Client: My target is a DUF1476 domain-containing protein from Cohaesibacter: MTTFDNREFGYEAKFAHDQEVIFRATARRNKLIAHWAADKLGFIEEEAGKYADLMIRNSLKVSDDDDVVHRILEDFRNHGMPWSEHRIRQKLSHFMSIALGEVTASA

The starting binder is a nanobody: QLQLVESGGGLVQAGGSMRLSCAASGSIDDTTIGWHRQAPGKQRELVAAIRRDKTKYDDSVKGRFTISRDNTKNTVYLQMNSLKVEDTAVYYCARGKVSSGEWKYYWGQGTQVTVSS

In silico complex, binder last:
């Protein structure tokens, strides 16, 4: 076994770790933005939790930023709050930053 | 079907106070009732909400606005103190409910609040 074999193994381990971090951070980000959306819609206590769970369950591809963004845009539009896609993407990015910080701190 | 009617809006000078009322046609005991506002050229945004004994406020109104309810009259109030020109908006009373696979929201017609400097 040579140095090249060790580097390839290290790259594979790092790639798997980075994918796990992204997966965990994405799930946390989605929970954060769902509760933020519930807050903006005025839901309180258990109703906020019910809305957040419903929004997440109704997202077909929760790992897809576009699906999450468009779900929130639809809910806000139906609530009379026509936020721009740009503003929602800013919130998503903000919560991803928070989620990444939380996940990497616990790693 | 629940109907909501806002009242109490009008013109007030900056630093003044105003009280909005939201009368519901049915029971509000087990629902979230909120006040939202939409300023000219802005998006509609939550101001305050109440469910049972719990309240929520937007940071821009904390300490100045108070939401309350009277279940015997099926009415929710928004007391607005230390009003600023930035508080100028149409104020909407709304009821939100999440149930079995969906959520629904019911709006009043709105009442104009204008704060002059």
């Amino acid at each position: 076994m040579t140095t090249f074999d060790n580097r390839e193994f290290g790259y594979e381990a790092k790639f798997a770790h980075d994918q796990e971090v992204i997966f965990r951070a994405t799930a946390r980000r989605n929970k954060l933005i769902a509760h933020w959306a519930a807050d903006k819609l005025g839901f309180i206590e258990e109703e906020a939790g019910k809305y957040a769970d419903l929004m997440i369950r109704n997202s077909l591809k929760v790992s897809d930023d576009d699906d999450v963004v468009h779900r929130i845009l639809e809910d806000f539009r139906n609530h009379g709050m026509p936020w721009s896609e740009h503003r929602i993407r800013q919130k998503l990015s903000h919560f991803m930053s928070i989620a990444l910080g939380e996940v990497t701190a616990s790693a | 079907q629940l109907q909501l009617v806002e009242s109490g809006g009008g013109l007030v000078q900056a630093g003044g106070s105003m009280r909005l009322s939201c009368a519901a046609s049915g029971s509000i005991d087990d629902t979230t009732i909120g006040w939202h506002r939409q300023a000219p050229g802005k998006q509609r945004e939550l101001v305050a909400a109440i469910r049972r004994d719990k309240t929520k406020y937007d940071d821009s109104v904390k300490g100045r606005f108070t939401i309350s309810r009277d279940n015997t009259k099926n009415t929710v109030y928004l007391q607005m103190n230390s009003l600023k020109v930035e508080d100028t908006a149409v104020y909407y009373c709304a009821r939100g409910k999440v149930s079995s696979g969906e959520w629904k929201y019911y709006w009043g017609q709105g009442t104009q609040v204008t704060v002059s400097s």

How does it sit?

Consultant: The predictions give it no definite placement. All structures and binding outcomes here are computed rather than measured. Numbering is sequential along each chain, not an antibody scheme, and edits always refer to the binder.

Client: Would R51H/K56A/W103F help or hurt the interaction?

Consultant: Neither, really, by prediction. CDR2 gives up two positive charges and CDR3 gets a smaller aromatic side chain, but the binder remains unplaced. The start stays the running best.

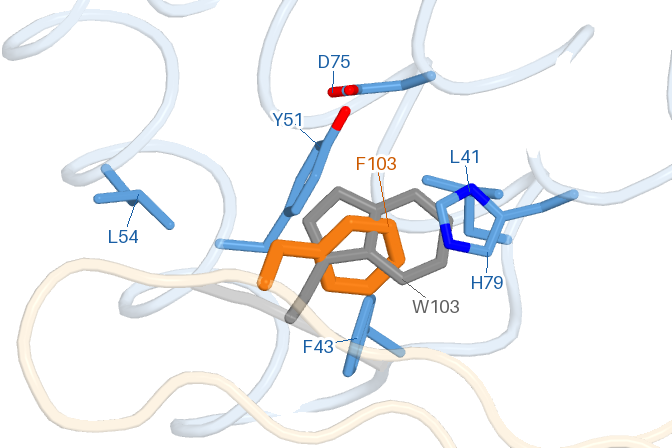
W103F near target F43, Y51 and D75, with the old side chain gray, the new one orange and target residues blue. Each close-up shows one of several predicted models, with close polar atoms joined by dashes; a bond that most other predictions lack is treated as absent in the text.

Client: What happens to binding with V98E/E102F/W103A?

Consultant: Predicted binding decreases. CDR3 trades valine for an acid, an acid for a ring, and tryptophan for alanine. Neither design has reliable contacts to explain the drop.

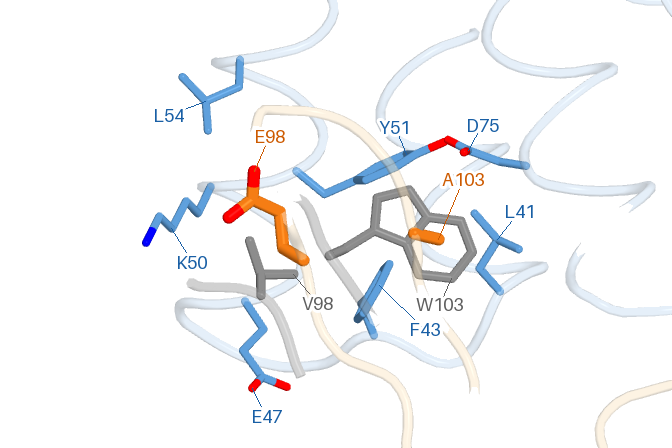
W103A and V98E near target F43, K50 and Y51.

Client: Explain what K56Y/Y105Q does.

Consultant: It impairs modelled binding. CDR2 gains a ring in place of lysine while CDR3 loses one to glutamine, and the placement stays uncertain.

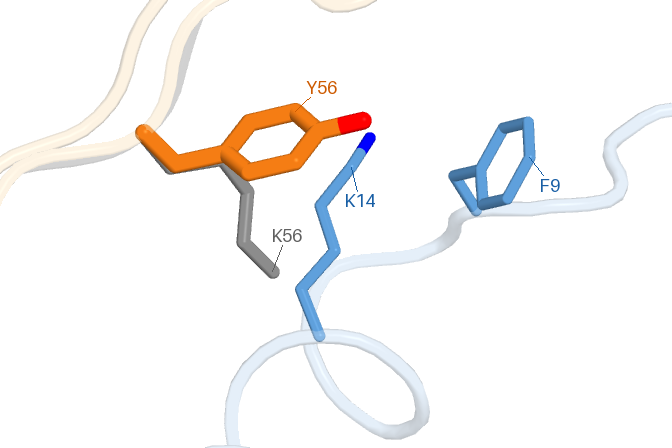
K56Y near target F9 and K14, with the old binder laid onto the new pose.

Client: Consider K56W/Y105H. Does it raise, lower, or preserve binding?

Consultant: Lowers it, in the predictions. The same positions take a bulky tryptophan and a smaller, polar histidine, again without a trustworthy interface to interpret.

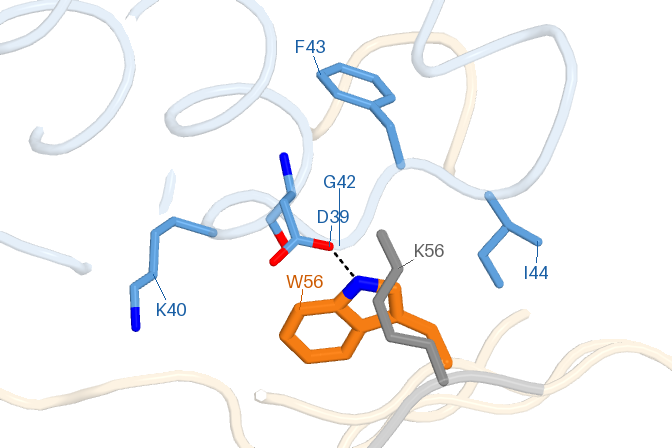
K56W near target D39, K40 and I44.

Client: Which direction does affinity move with T32Y/K54Y?

Consultant: Downward, as computed. Tyrosines in CDR1 and CDR2 add aromatic surface, yet the binder finds no clear site.

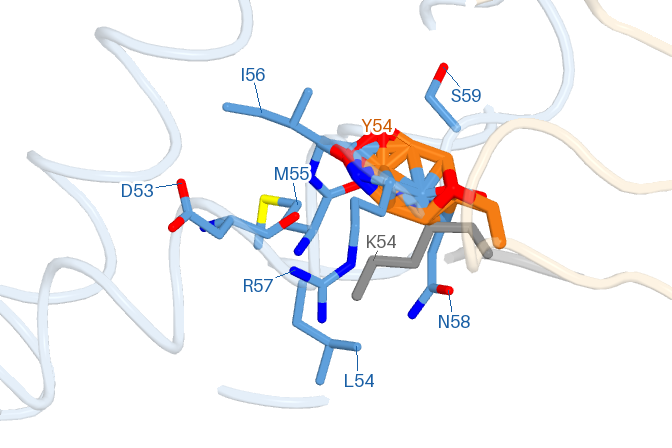
K54Y near target L54, R57 and N58, with the old binder laid onto the new pose.

Client: Would R52K/V98W outcompete the running best?

Consultant: No, it is predicted to lose. CDR2 keeps its charge and CDR3 gains considerable bulk, but the pose is too uncertain to reveal a cause.

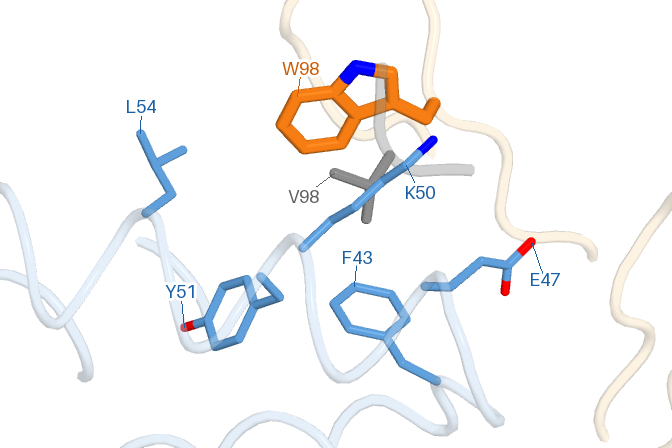
V98W near target F43, K50 and Y51.

Client: Would G101Y/Y105W help or hurt?

Consultant: Help, the predictions say, and this becomes the running best. The previously unplaced binder now settles. In CDR3, W105 lies against target G42, F43 and H79, while Y101 only grazes target L54. The broad tryptophan ring plausibly suits those target loops, though neither edit is tried alone.

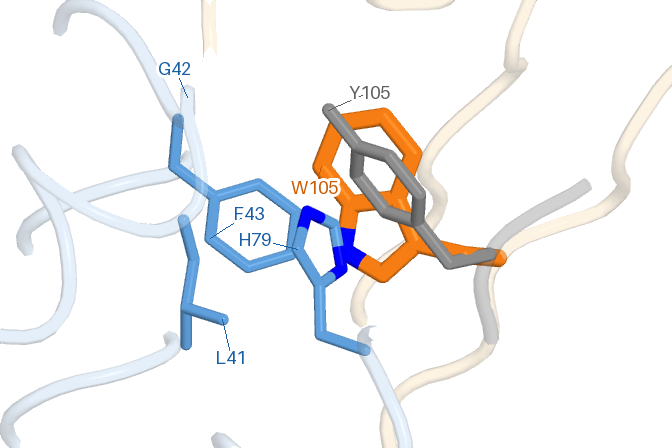
Y105W near target L41, G42, F43 and H79.

Client: What happens if S99V/S100Q/W103K is added?

Consultant: Expected binding decreases, and the pose becomes uncertain. Previously, binder S99 brushes target L54, binder S100 has a backbone hydrogen bond to target R57, and binder W103 rests on target F43, Y51 and D75. Lysine may replace that ring poorly, although the serine edits could also contribute.

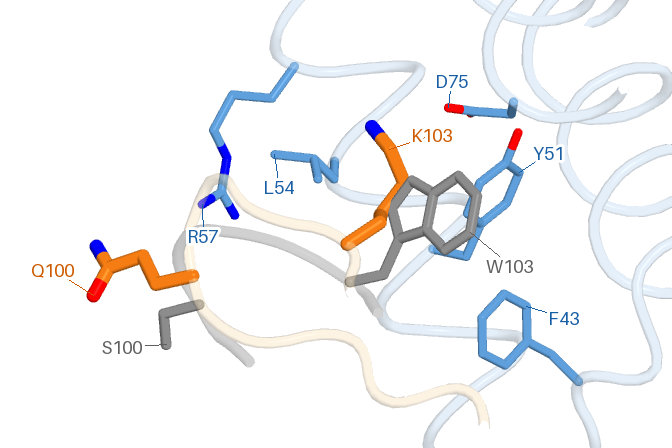
W103K and S100Q near target F43, Y51, R57 and D75.

Client: Explain what T32Q/R51D/W103Y does.

Consultant: It greatly enhances predicted binding, and all three edits carry forward. In CDR1, T32 hardly reaches the target, whereas the longer Q32 hydrogen-bonds to the backbone of target G42 and I44 and packs against F43 and I44. In CDR3, Y103 keeps the tryptophan's packing partners and adds a hydrogen bond to target D75.

In CDR2, D51 still touches target I44 but gives up arginine's salt bridges to target E45, E46 and E47. Elsewhere, binder V98 gains a backbone hydrogen bond to target E47, while binder H36 loses its packing against target H79 and binder K56 its bond to the target F43 backbone. The new hydrogen bonds may outweigh these losses, but no single edit can take the credit.

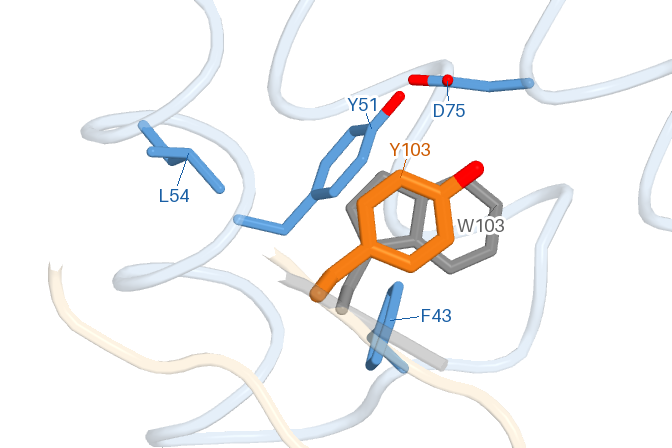
W103Y near target F43, Y51, L54 and D75.

Client: Consider Q32T/A49H/W105L. Does it raise, lower, or preserve binding?

Consultant: Lowers it sharply, as modelled, leaving no dependable pose. Threonine probably cannot reach the target backbone as Q32 does. Histidine may crowd target I44, where CDR2's small A49 fits, and leucine offers target G42, F43 and H79 less surface than tryptophan.

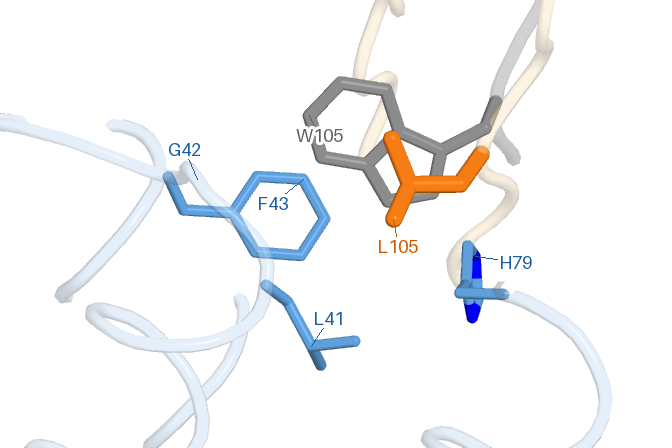
W105L near target L41, G42, F43 and H79.

Client: Which direction does affinity move with S99E/E102D?

Consultant: Upward, by prediction, making this the running best. In CDR3, S99 skims target L54 and E99 has no steady partner, while D102 touches that leucine as lightly as E102 does. These contacts do not explain the gain.

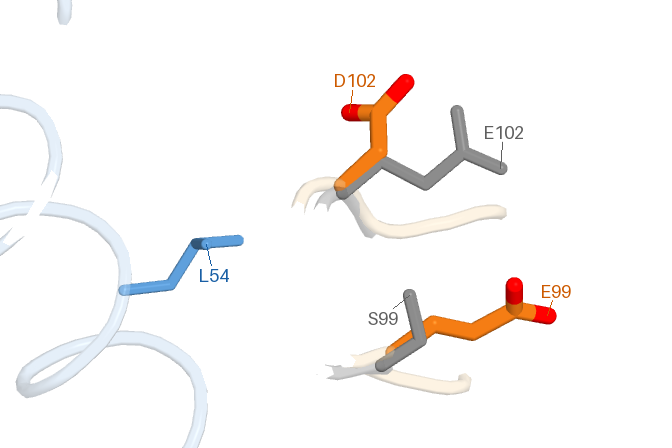
E102D and S99E near target L54.

Client: Would V98Y/Y103K outcompete the running best?

Consultant: No, it is expected to lose by a wide margin, with no clear placement. Binder V98 nestles among target F43, K50, Y51 and L54, where tyrosine may be too large. Lysine could pair with target D75, but lacks the ring that binder Y103 sets against target F43 and Y51.

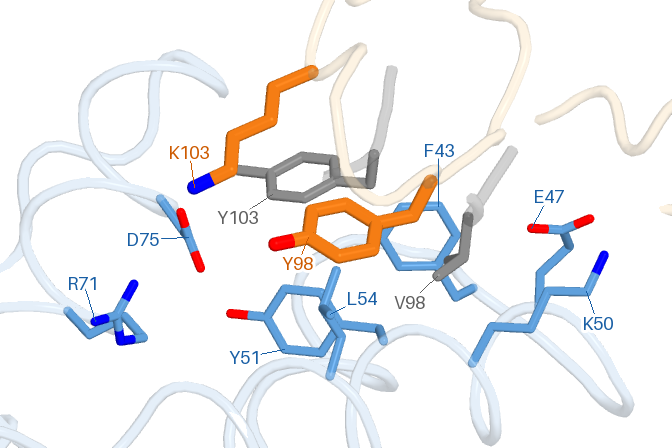
V98Y and Y103K near target F43, K50, Y51 and D75.

Client: Would Q32R/R52G/K54Y help or hurt?

Consultant: Hurt badly, according to the predictions, and the pose is no longer reliable. The edits replace the glutamine bonded to the target G42 and I44 backbone, the CDR2 arginine salt-bridged to target E46, and the lysine lying against target E45. Stripping positive charge beside those acids is plausibly part of the cost.

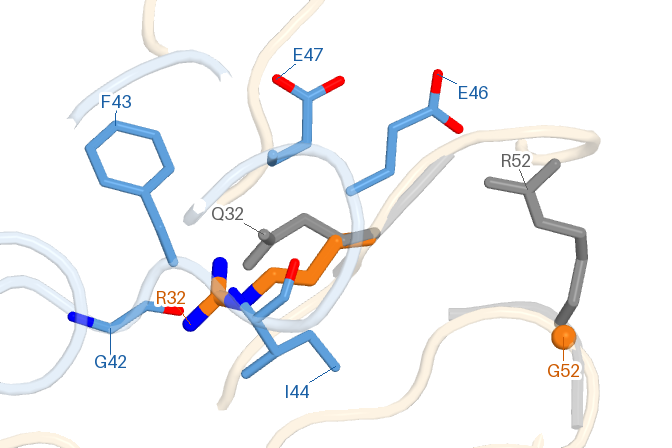
Q32R and R52G near target G42, I44 and E46, with the variant laid onto the earlier pose.

Client: What happens to binding with K97D/W105L?

Consultant: Computed binding decreases steeply, and the binder loses its defined position. K97 in CDR3 lightly touches target F43 and E47, so aspartate might repel that glutamate. Leucine probably cannot span target L41, G42, F43 and H79 as tryptophan does.

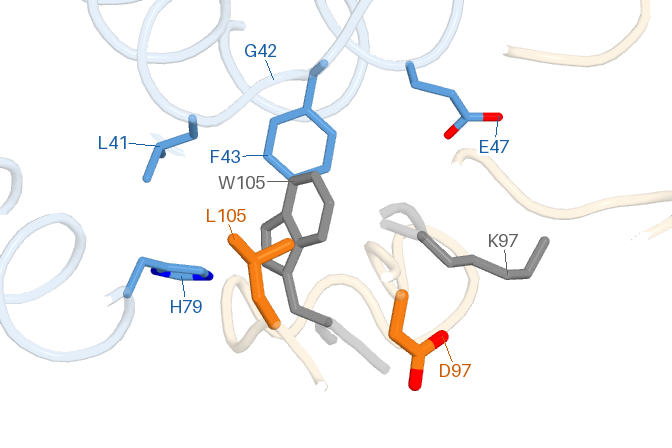
W105L and K97D near target F43, E47 and H79.

Client: Explain what D51T/G96L does.

Consultant: It severely impairs predicted binding, though the binder stays docked. T51 meets target I44 just as D51 does. In CDR3, L96 presses against target F43 and E47, which glycine only brushes. However, framework H36 loses its hydrogen bonds to target H79 and the L41 backbone, and framework Q43 loses its bond to target W83. The added bulk may shift the binder.

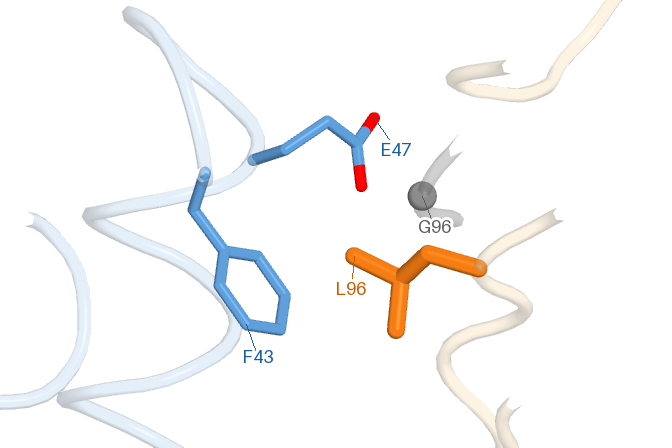
G96L near target F43 and E47.

Client: Consider I50T/Y103L. Does it raise, lower, or preserve binding?

Consultant: Lowers it greatly, in the predictions. CDR2 position 50 scarcely meets target I44 either way. Binder L103 keeps tyrosine's packing partners but cannot hydrogen-bond to target D75, which may matter. Binder H36 and V98 gain packing against target H79 and E47 respectively, but H36 loses its bond to the target L41 backbone, and binder W105 leaves target G42.

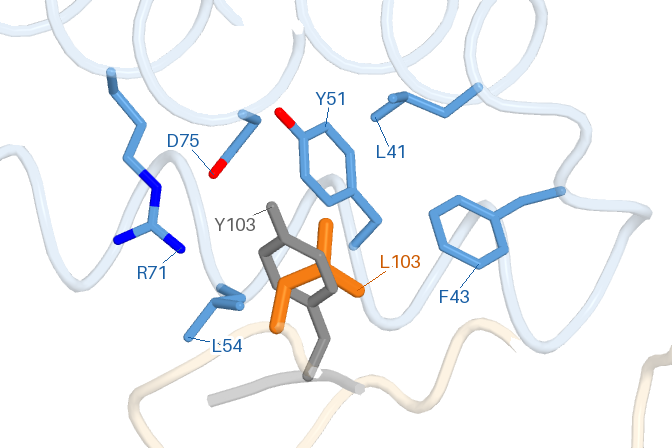
Y103L near target F43, Y51 and D75.

Client: Which direction does affinity move with K54H/Y103D?

Consultant: Far downward, as modelled, with no settled pose. Histidine replaces the lysine beside target E45. Aspartate removes the ring against target F43 and Y51 and would face target D75 with a like charge, probably a poor substitute for tyrosine's hydrogen bond.

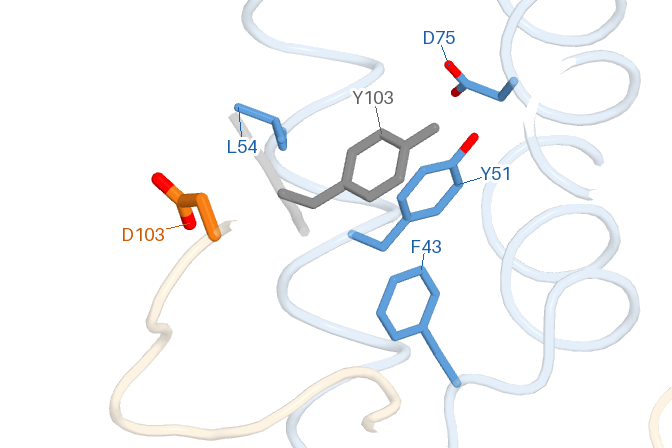
Y103D near target F43, Y51 and D75, with the variant laid onto the earlier pose.

Client: Which design is best overall?

Consultant: The one carrying T32Q/R51D/S99E/G101Y/E102D/W103Y/Y105W: QLQLVESGGGLVQAGGSMRLSCAASGSIDDTQIGWHRQAPGKQRELVAAIDRDKTKYDDSVKGRFTISRDNTKNTVYLQMNSLKVEDTAVYYCARGKVESYDYKWYWGQGTQVTVSS

Its predicted binding is far better than the start's, with moderate confidence in the interface.

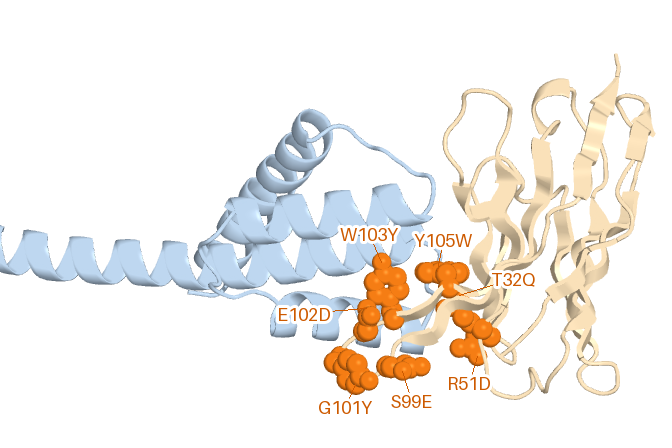
The final complex, with the target pale blue, the binder pale orange and side chains that differ from the start as orange spheres.

Client: What does this target want from a binder?

Consultant: The predictions favor surrounding target F43 with CDR3 side chains: a compact valine at 98, a broad tryptophan at 105, and a tyrosine at 103 that also hydrogen-bonds to target D75. They favor glutamine at binder 32 to reach the target's loop backbone. In CDR2, small A49 and D51 meet target I44, while positive R52, K54 and K56 face target E46, E45 and D39. Framework H36, Q43 and R44 add hydrogen bonds along target H79 to W83.

They disfavor designs with bulk at binder 49, 96 or 98, a nonaromatic residue at 103, or a smaller side chain at 105. Because the edits come in groups, each of these preferences remains an inference.